Client: The target is a PPOX class F420-dependent oxidoreductase from Actinomycetota.

Its sequence is: MGITNIASEKYLSFTTYRKDGTPKSTPVWIADLQDGTIGFTSASSSWKVKRLANNSSVLLQPSDARGKVKEGTEPVSATAVASTEDFSRVGGAVQKKYGMQFKAIMVFGKLMKLLGRGSGTDTAIIVTPL

The starting minibinder is: EKEFEEESEEEQALLFALTQIIYLKVISSPNKSPEEVFEDVMQDMKMHFKNDISDDDDEDDLEEVESLLKYLYYFFNFYLKLVA

The predicted pose of the binder on its target:
Amino acid sequence: MGITNIASEKYLSFTTYRKDGTPKSTPVWIADLQDGTIGFTSASSSWKVKRLANNSSVLLQPSDARGKVKEGTEPVSATAVASTEDFSRVGGAVQKKYGMQFKAIMVFGKLMKLLGRGSGTDTAIIVTPL
Amino acid sequence: EKEFEEESEEEQALLFALTQIIYLKVISSPNKSPEEVFEDVMQDMKMHFKNDISDDDDEDDLEEVESLLKYLYYFFNFYLKLVA
């Protein structure tokens, strides 16, 4: 399964690794960036971004919103980097794909930030196939 | 007191904006019930919140979010009755 094939999925399980090799997986949105890479936006303060600074190796696998991987699928290995300079470009691709769901998430994010929960999305994560 | 009132008004405005977005999604989704549409949005909200704060989750933060989402659910259902 190629990296661009899985970009059509609504959710991917995105696995990063702690320094000790422990895998940590979370479901994410994903958008095709039309240049052979795929990506999504995240908070730069999140643990997945911190882990990428030490280890850029990742796994992606189709999943549901709760992180349960789809039966009959295989994980795809890739590399990923965080890029604040690509935030607007990648955010635009995500907004185009997710539409009104994206708007709802943005308003909810503002609400959570107002309540002192979270710093909001401010970086892109760009995923490149092996 | 004044700070509490101002925070409450901004919170209410964001809750209302969120409710309006979900309602617009309901009327544009003829093959889904209002409850199904709300659940789809709430699952993504939970997903994004978990992504933003911790892999080694503070259970208190998760419980607070679940409580807020239940409140939003009742607020949304009340709004549906007003616009029907």

Consultant: All structures and binding changes here are computed predictions, unconfirmed by measurement.

Client: Binder residue H48 rests against the target's W29 and I105. Would the H48N variant bind more weakly than the starting design, or more strongly?

Consultant: More weakly, by prediction. N48 keeps I105 but loses W29, probably because the small amide cannot cover a tryptophan as the histidine ring does. The starting design remains the current lead.

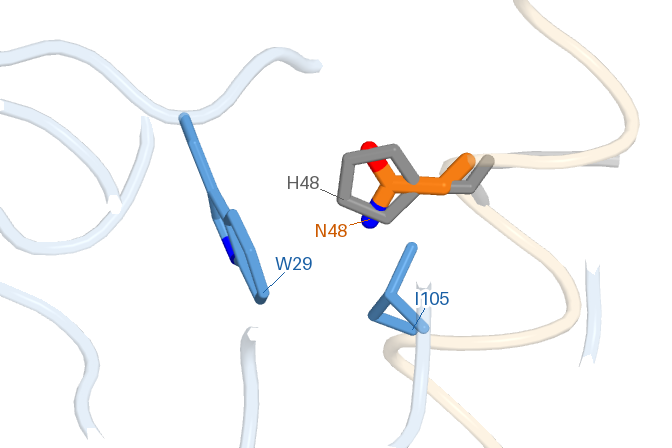
H48N beside target W29 and I105, with the old side chain gray, the new one orange and target residues blue. Only one of the repeated predictions is pictured each time, with dashes for its possible hydrogen bonds; the text follows the consensus of the predictions, so the two can differ.

Client: Binder E7 grazes target L114, L18 sits against target A104 and F108, and F49 meets target M112 and R117. How do E7M, L18H and F49M together change binding?

Consultant: They sharply erode predicted binding. M7 brushes target L111, H18 keeps the leucine's partners, and M49 trades R117 for F108. A polar histidine on a hydrophobic patch is a plausible cause, though no replacement is isolated.

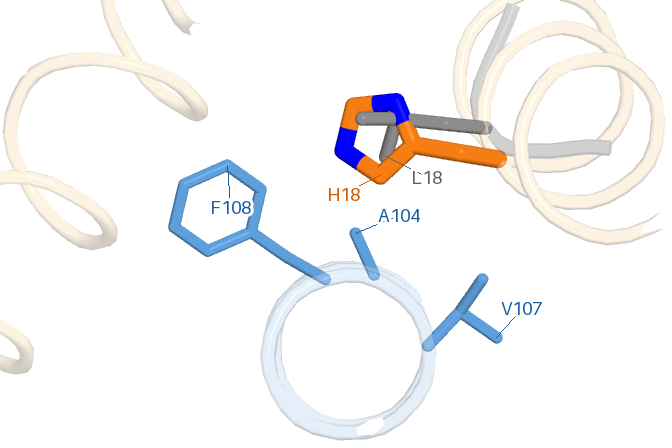
L18H with target A104, V107 and F108.

Client: Binder K25 only skims target M100 and Q101. Is K25I likely to hurt the interaction?

Consultant: No, it is predicted to help. I25 settles against both residues, although binder D40 and D44 lose their hydrogen bonds to Q101. A branched hydrophobic side chain probably suits the methionine better than lysine does. This variant becomes the current lead.

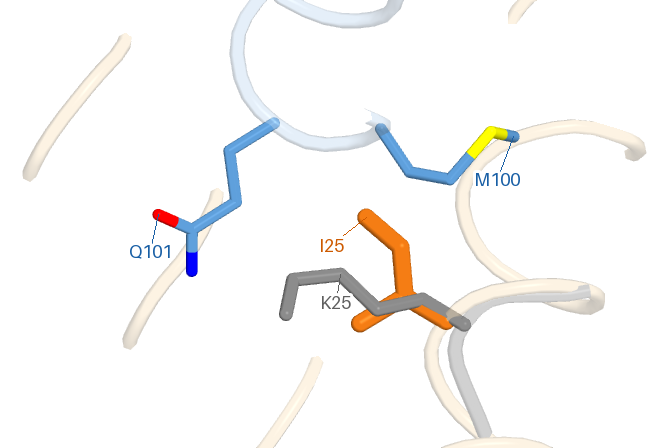
K25I with target M100 and Q101.

Client: Binder L15 leans on target L111. Should I prioritize L15F?

Consultant: There is no particular reason to, as modelled binding is about unchanged. The ring hardly reaches L111, suggesting that this contact is not decisive. L15 stays.

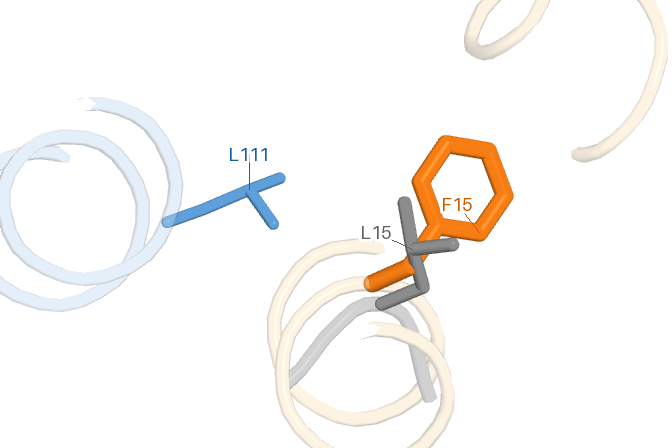
L15F with target L111.

Client: Binder L14 covers target V107, K110 and L111, and V65 grazes target F108 and M112. Binder L62 and Y73 make no lasting contact. Do L14K, L62E, V65L and Y73R cost us anything?

Consultant: Yes, a great deal of predicted binding. K14 retains only L111, L65 meets F108, and E62 and R73 stay off the target. Binder L18 also loses both its partners. A charge on the first helix's hydrophobic face may be responsible, but any of the four could contribute.

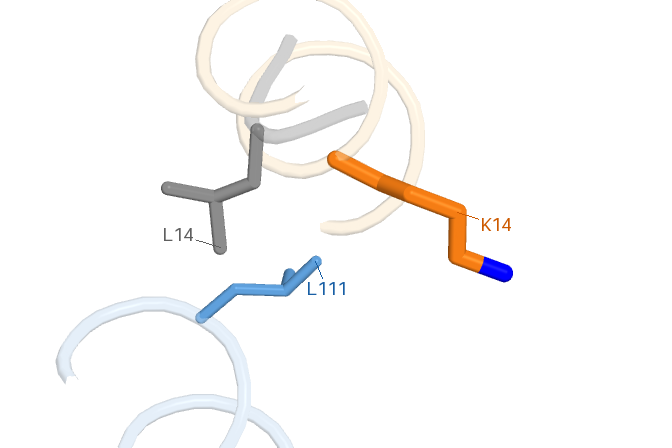
L14K with target L111, the old binder laid onto the new pose.

Client: With binder L18 against target A104 and F108, would L18W bind more weakly than the current lead, or more strongly?

Consultant: Far more weakly, the prediction says. W18 keeps both partners and adds target V107, so the contacts don't explain the drop. The bulky ring may simply fit poorly between the helices.

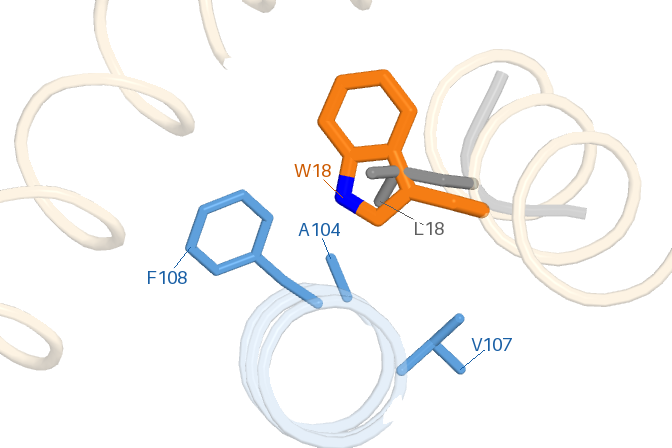
L18W with target A104, V107 and F108.

Client: D55, in a binder loop, forms a salt bridge with target R51. What does D55Y do to binding?

Consultant: It leaves computed binding about as is. The bridge goes, and the tyrosine only brushes target W47 and R51, so that charge pair appears dispensable. The current lead keeps D55.

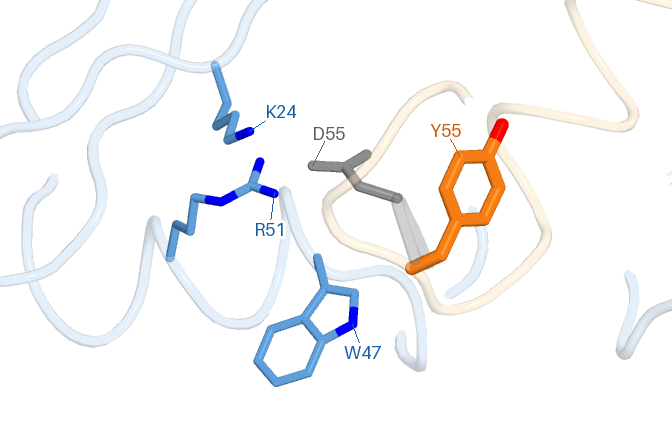
D55Y with target K24, W47 and R51.

Client: Binder L18, D55 and V65 have the contacts already described, and binder L24 touches target M100. Would L18A, L24M, D55S and V65A hurt the interaction?

Consultant: Yes, they are expected to. A18 loses target A104 and F108, and S55 loses the salt bridge, while M24 keeps M100 and A65 meets target M112. Since D55Y sheds the same bridge harmlessly, the space left at position 18 is my main suspect, though it isn't isolated.

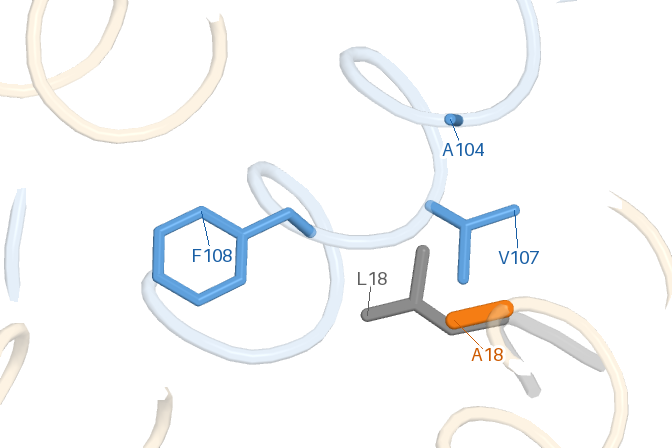
L18A with target A104, V107 and F108.

Client: Binder A17 skims target V107, Q43 touches target R66, and D52 lies against target A43. Should I prioritize a variant with A17D, Q43H and D52I?

Consultant: No, predicted binding falls steeply. D17 still skims V107, H43 shifts to target A65, and I52 adds target T121. Both a charge beside valine and a hydrophobic group in polar surroundings could be costly, and this variant cannot separate them.

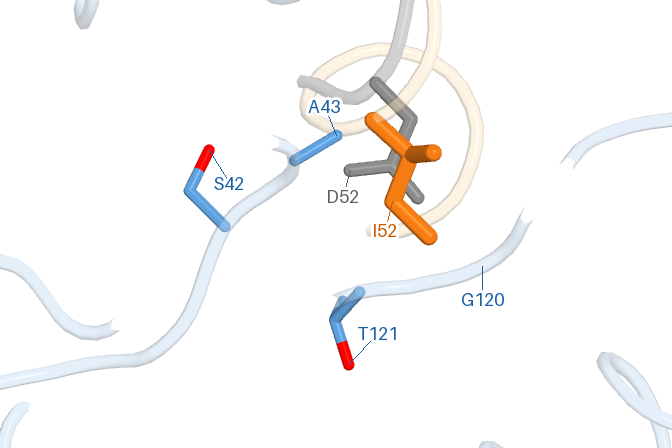
D52I with target S42, A43, G120 and T121.

Client: Binder D40 has no stable partner, S54 hydrogen-bonds to target W47, and D61 and E64 pair with target R117. Is there a cost to D40E, S54A, D61L and E64F?

Consultant: No, modelled binding holds. E40 grazes target K10, A54 bonds to W47 through its backbone, L61 rests on R117, and F64 covers target M112, L115 and R117. New packing may offset the two lost salt bridges. None of these is carried forward.

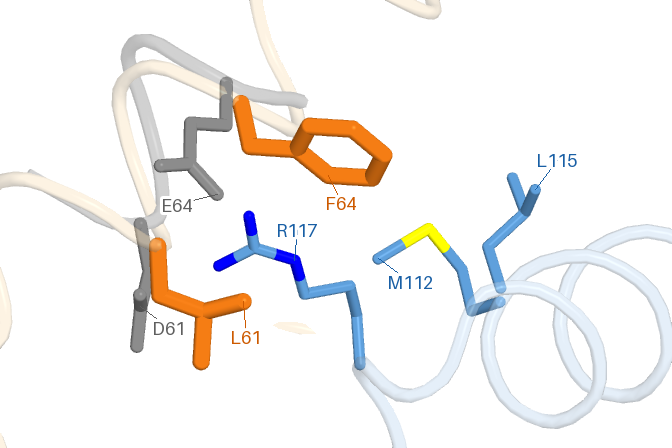
E64F and D61L with target M112, L115 and R117.

Client: Binder D52 contacts target A43. Would D52N alone bind more weakly or more strongly?

Consultant: Probably neither; the predictions are roughly equal. N52 adds hydrogen bonds to target S42 and the A43 backbone, which may merely replace bonds to water. The current lead is unchanged.

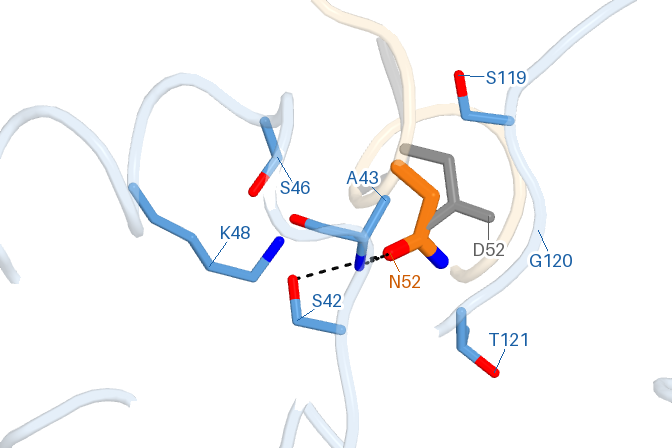
D52N with target residues including S42, A43 and K48.

Client: Binder I53 has no lasting contact, while S54 bonds to target W47 and D61 pairs with target R117. Briefly, how do I53Q, S54E and D61A change binding?

Consultant: They boost predicted binding. Q53 makes a backbone-to-backbone hydrogen bond with W47, E54 rests on target S45, and A61 scarcely reaches R117. Binder D55 also loses its salt bridge. The loop may be seating better, though no single replacement can take the credit. All three enter the current lead.

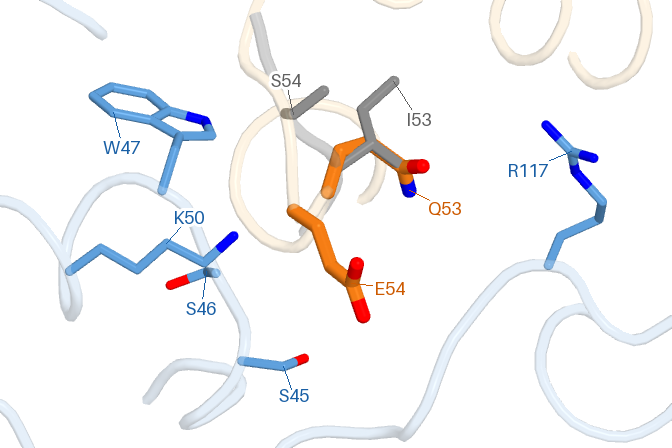
S54E and I53Q with target residues including S45, S46 and W47.

Client: Binder D56 now forms salt bridges with target R18, K24 and R51 and touches target W47. Is D56E likely to do harm?

Consultant: No, the interaction is expected to stay about the same. E56 keeps W47 and both arginine bridges, and still touches K24. This basic patch seems to accept either acid. The current lead keeps D56.

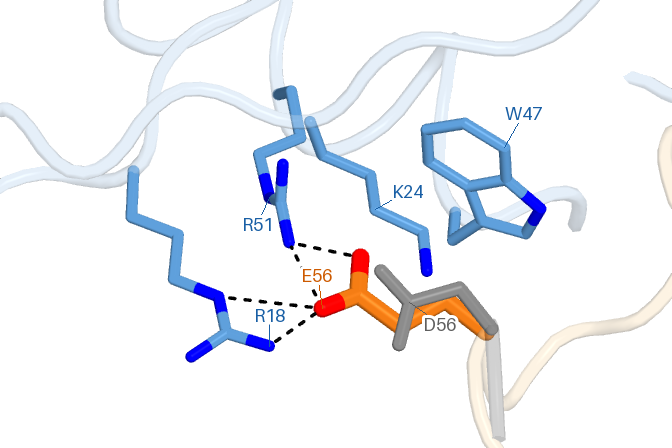
D56E with target R18, K24, W47 and R51.

Client: Binder E10 touches target L114, A17 grazes target V107, and D60 grazes target R117. Binder D44 lies against target Y11 and W29, hydrogen-bonding to the tyrosine. Do E10W, A17M, D44Y and D60K together deserve priority?

Consultant: No, computed binding drops sharply, and the binder shifts position. W10 moves to target L115, and M17 meets target V107, K110, L111 and L114. Y44 loses Y11, while K60 puts a positive charge near R117. The lost hydrogen bond, added bulk and repulsion could all contribute.

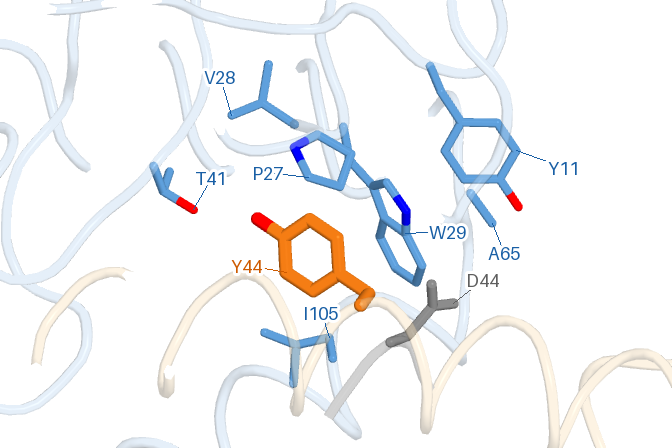
D44Y with target residues including Y11, V28, W29 and I105.

Client: Binder K50 hydrogen-bonds to target W47 through its backbone. Does K50F cost us anything?

Consultant: Yes, predicted binding weakens. F50 finds no stable partner, and binder N51 and D52 lose hydrogen bonds to target T26, K48 and A43. The ring probably disturbs how the end of the second helix sits.

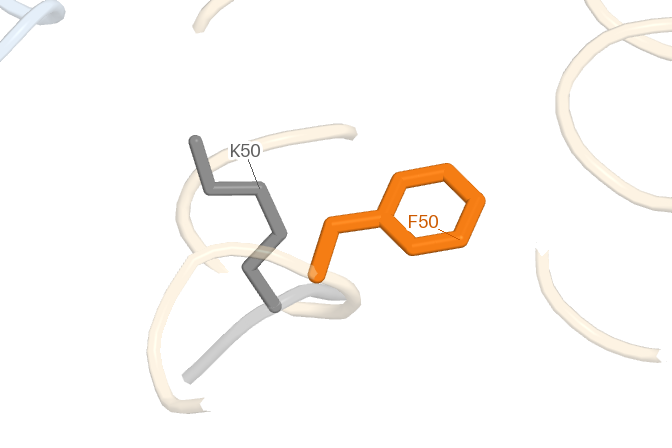
K50F, with no target residue close enough to be drawn.

Client: Binder M45 nestles against target I105 and F108, K50 bonds to target W47, and D56 faces the basic patch. Would M45L, K50E and D56E make binding weaker or stronger?

Consultant: Neither, by prediction. L45 keeps both partners, E50 keeps the backbone bond despite its reversed charge, and E56 still pairs with target R18 and R51. Those preserved contacts probably explain the tie. The current lead stands.

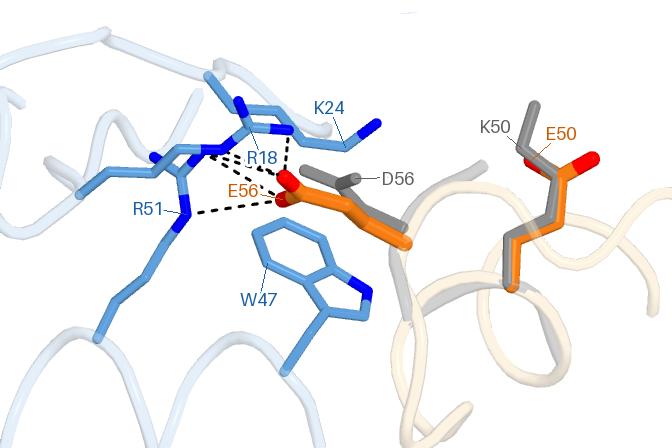
D56E and K50E with target R18, K24, W47 and R51.

Client: How does M45Y change binding, given that methionine's contacts with target I105 and F108?

Consultant: It erodes modelled binding. Y45 leaves I105 and lies against target F108, G109 and M112, while binder F49 loses M112. Since leucine is tolerated in the previous variant, the larger, rigid ring probably crowds its neighbours.

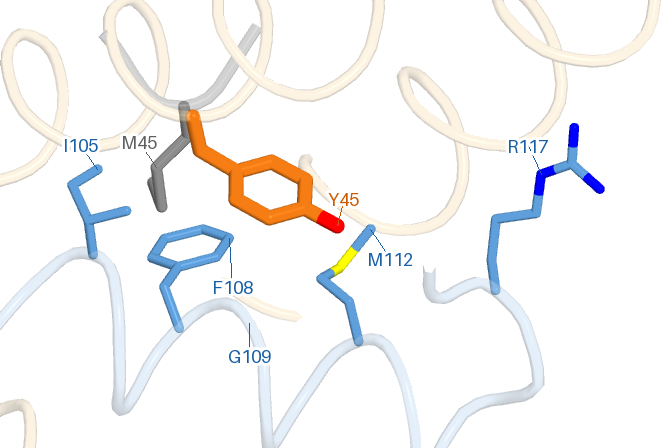
M45Y with target I105, F108, G109, M112 and R117.

Client: Binder M42 has no stable contact, and Q43 touches target A65 and R66. Binder D52 bonds to the backbone of target A43, and D56 pairs with target R18, K24 and R51. Are M42R, Q43L, D52N and D56E likely to hurt?

Consultant: No, they are predicted to help, and all four enter the current lead. L43 keeps both partners, N52 adds a hydrogen bond to target S42, and E56 keeps the arginine bridges. R42 sits near the like-charged R66, yet binder E39 gains a salt bridge to that arginine. D52N and D56E each change little alone, so the gain may come from positions 42 and 43 or from the combination.

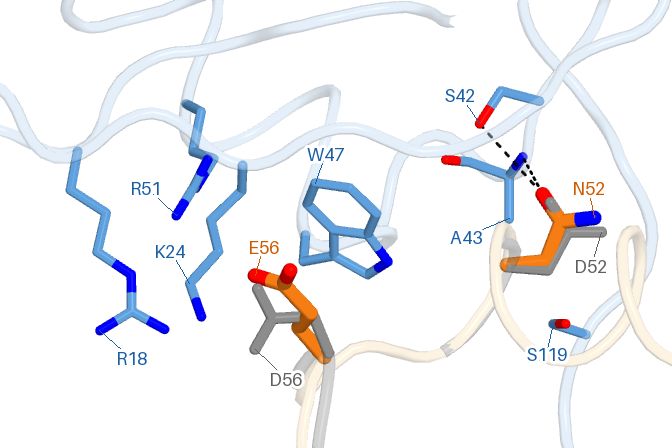
D52N and D56E with target residues including R18, S42, A43, W47 and R51.

Client: Which design is best overall?

Consultant: That variant, which carries K25I, M42R, Q43L, D52N, I53Q, S54E, D56E and D61A. It is predicted to bind far better than the start, with a confidently modelled interface.

Its sequence is: EKEFEEESEEEQALLFALTQIIYLIVISSPNKSPEEVFEDVRLDMKMHFKNNQEDEDDEDALEEVESLLKYLYYFFNFYLKLVA

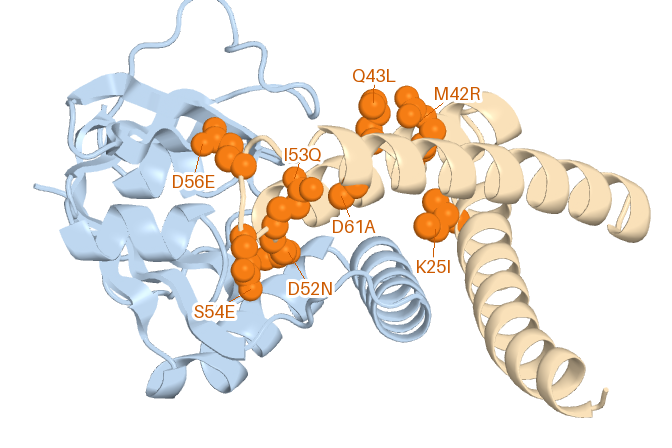
The final complex, with the target pale blue, the binder pale orange and side chains that differ from the start as orange spheres.

Client: What does this target want from a binder?

Consultant: The predictions favor medium-sized hydrophobic side chains along the target helix running from M100 to L115. Binder L14, L18, I21, I25, M45 and L68 supply these, helped by F49. Isoleucine beats lysine at 25, and every variant replacing L18 fares worse, although only tryptophan is tried alone.

Around target Y11 and W29, they favor keeping binder H48 and probably D44, with M47 packed alongside. Binder positions 50 to 53 provide hydrogen bonds, many through the backbone, so local shape appears important. Either acid serves at binder position 56, facing target R18 and R51, whereas the salt bridges from positions 55 and 61 look expendable.

The predictions argue against tryptophan at binder position 18, tyrosine at 45, asparagine at 48 and phenylalanine at 50. Less certainly, because the evidence comes from combined replacements, they discourage charges at 14 and 17, on the hydrophobic face.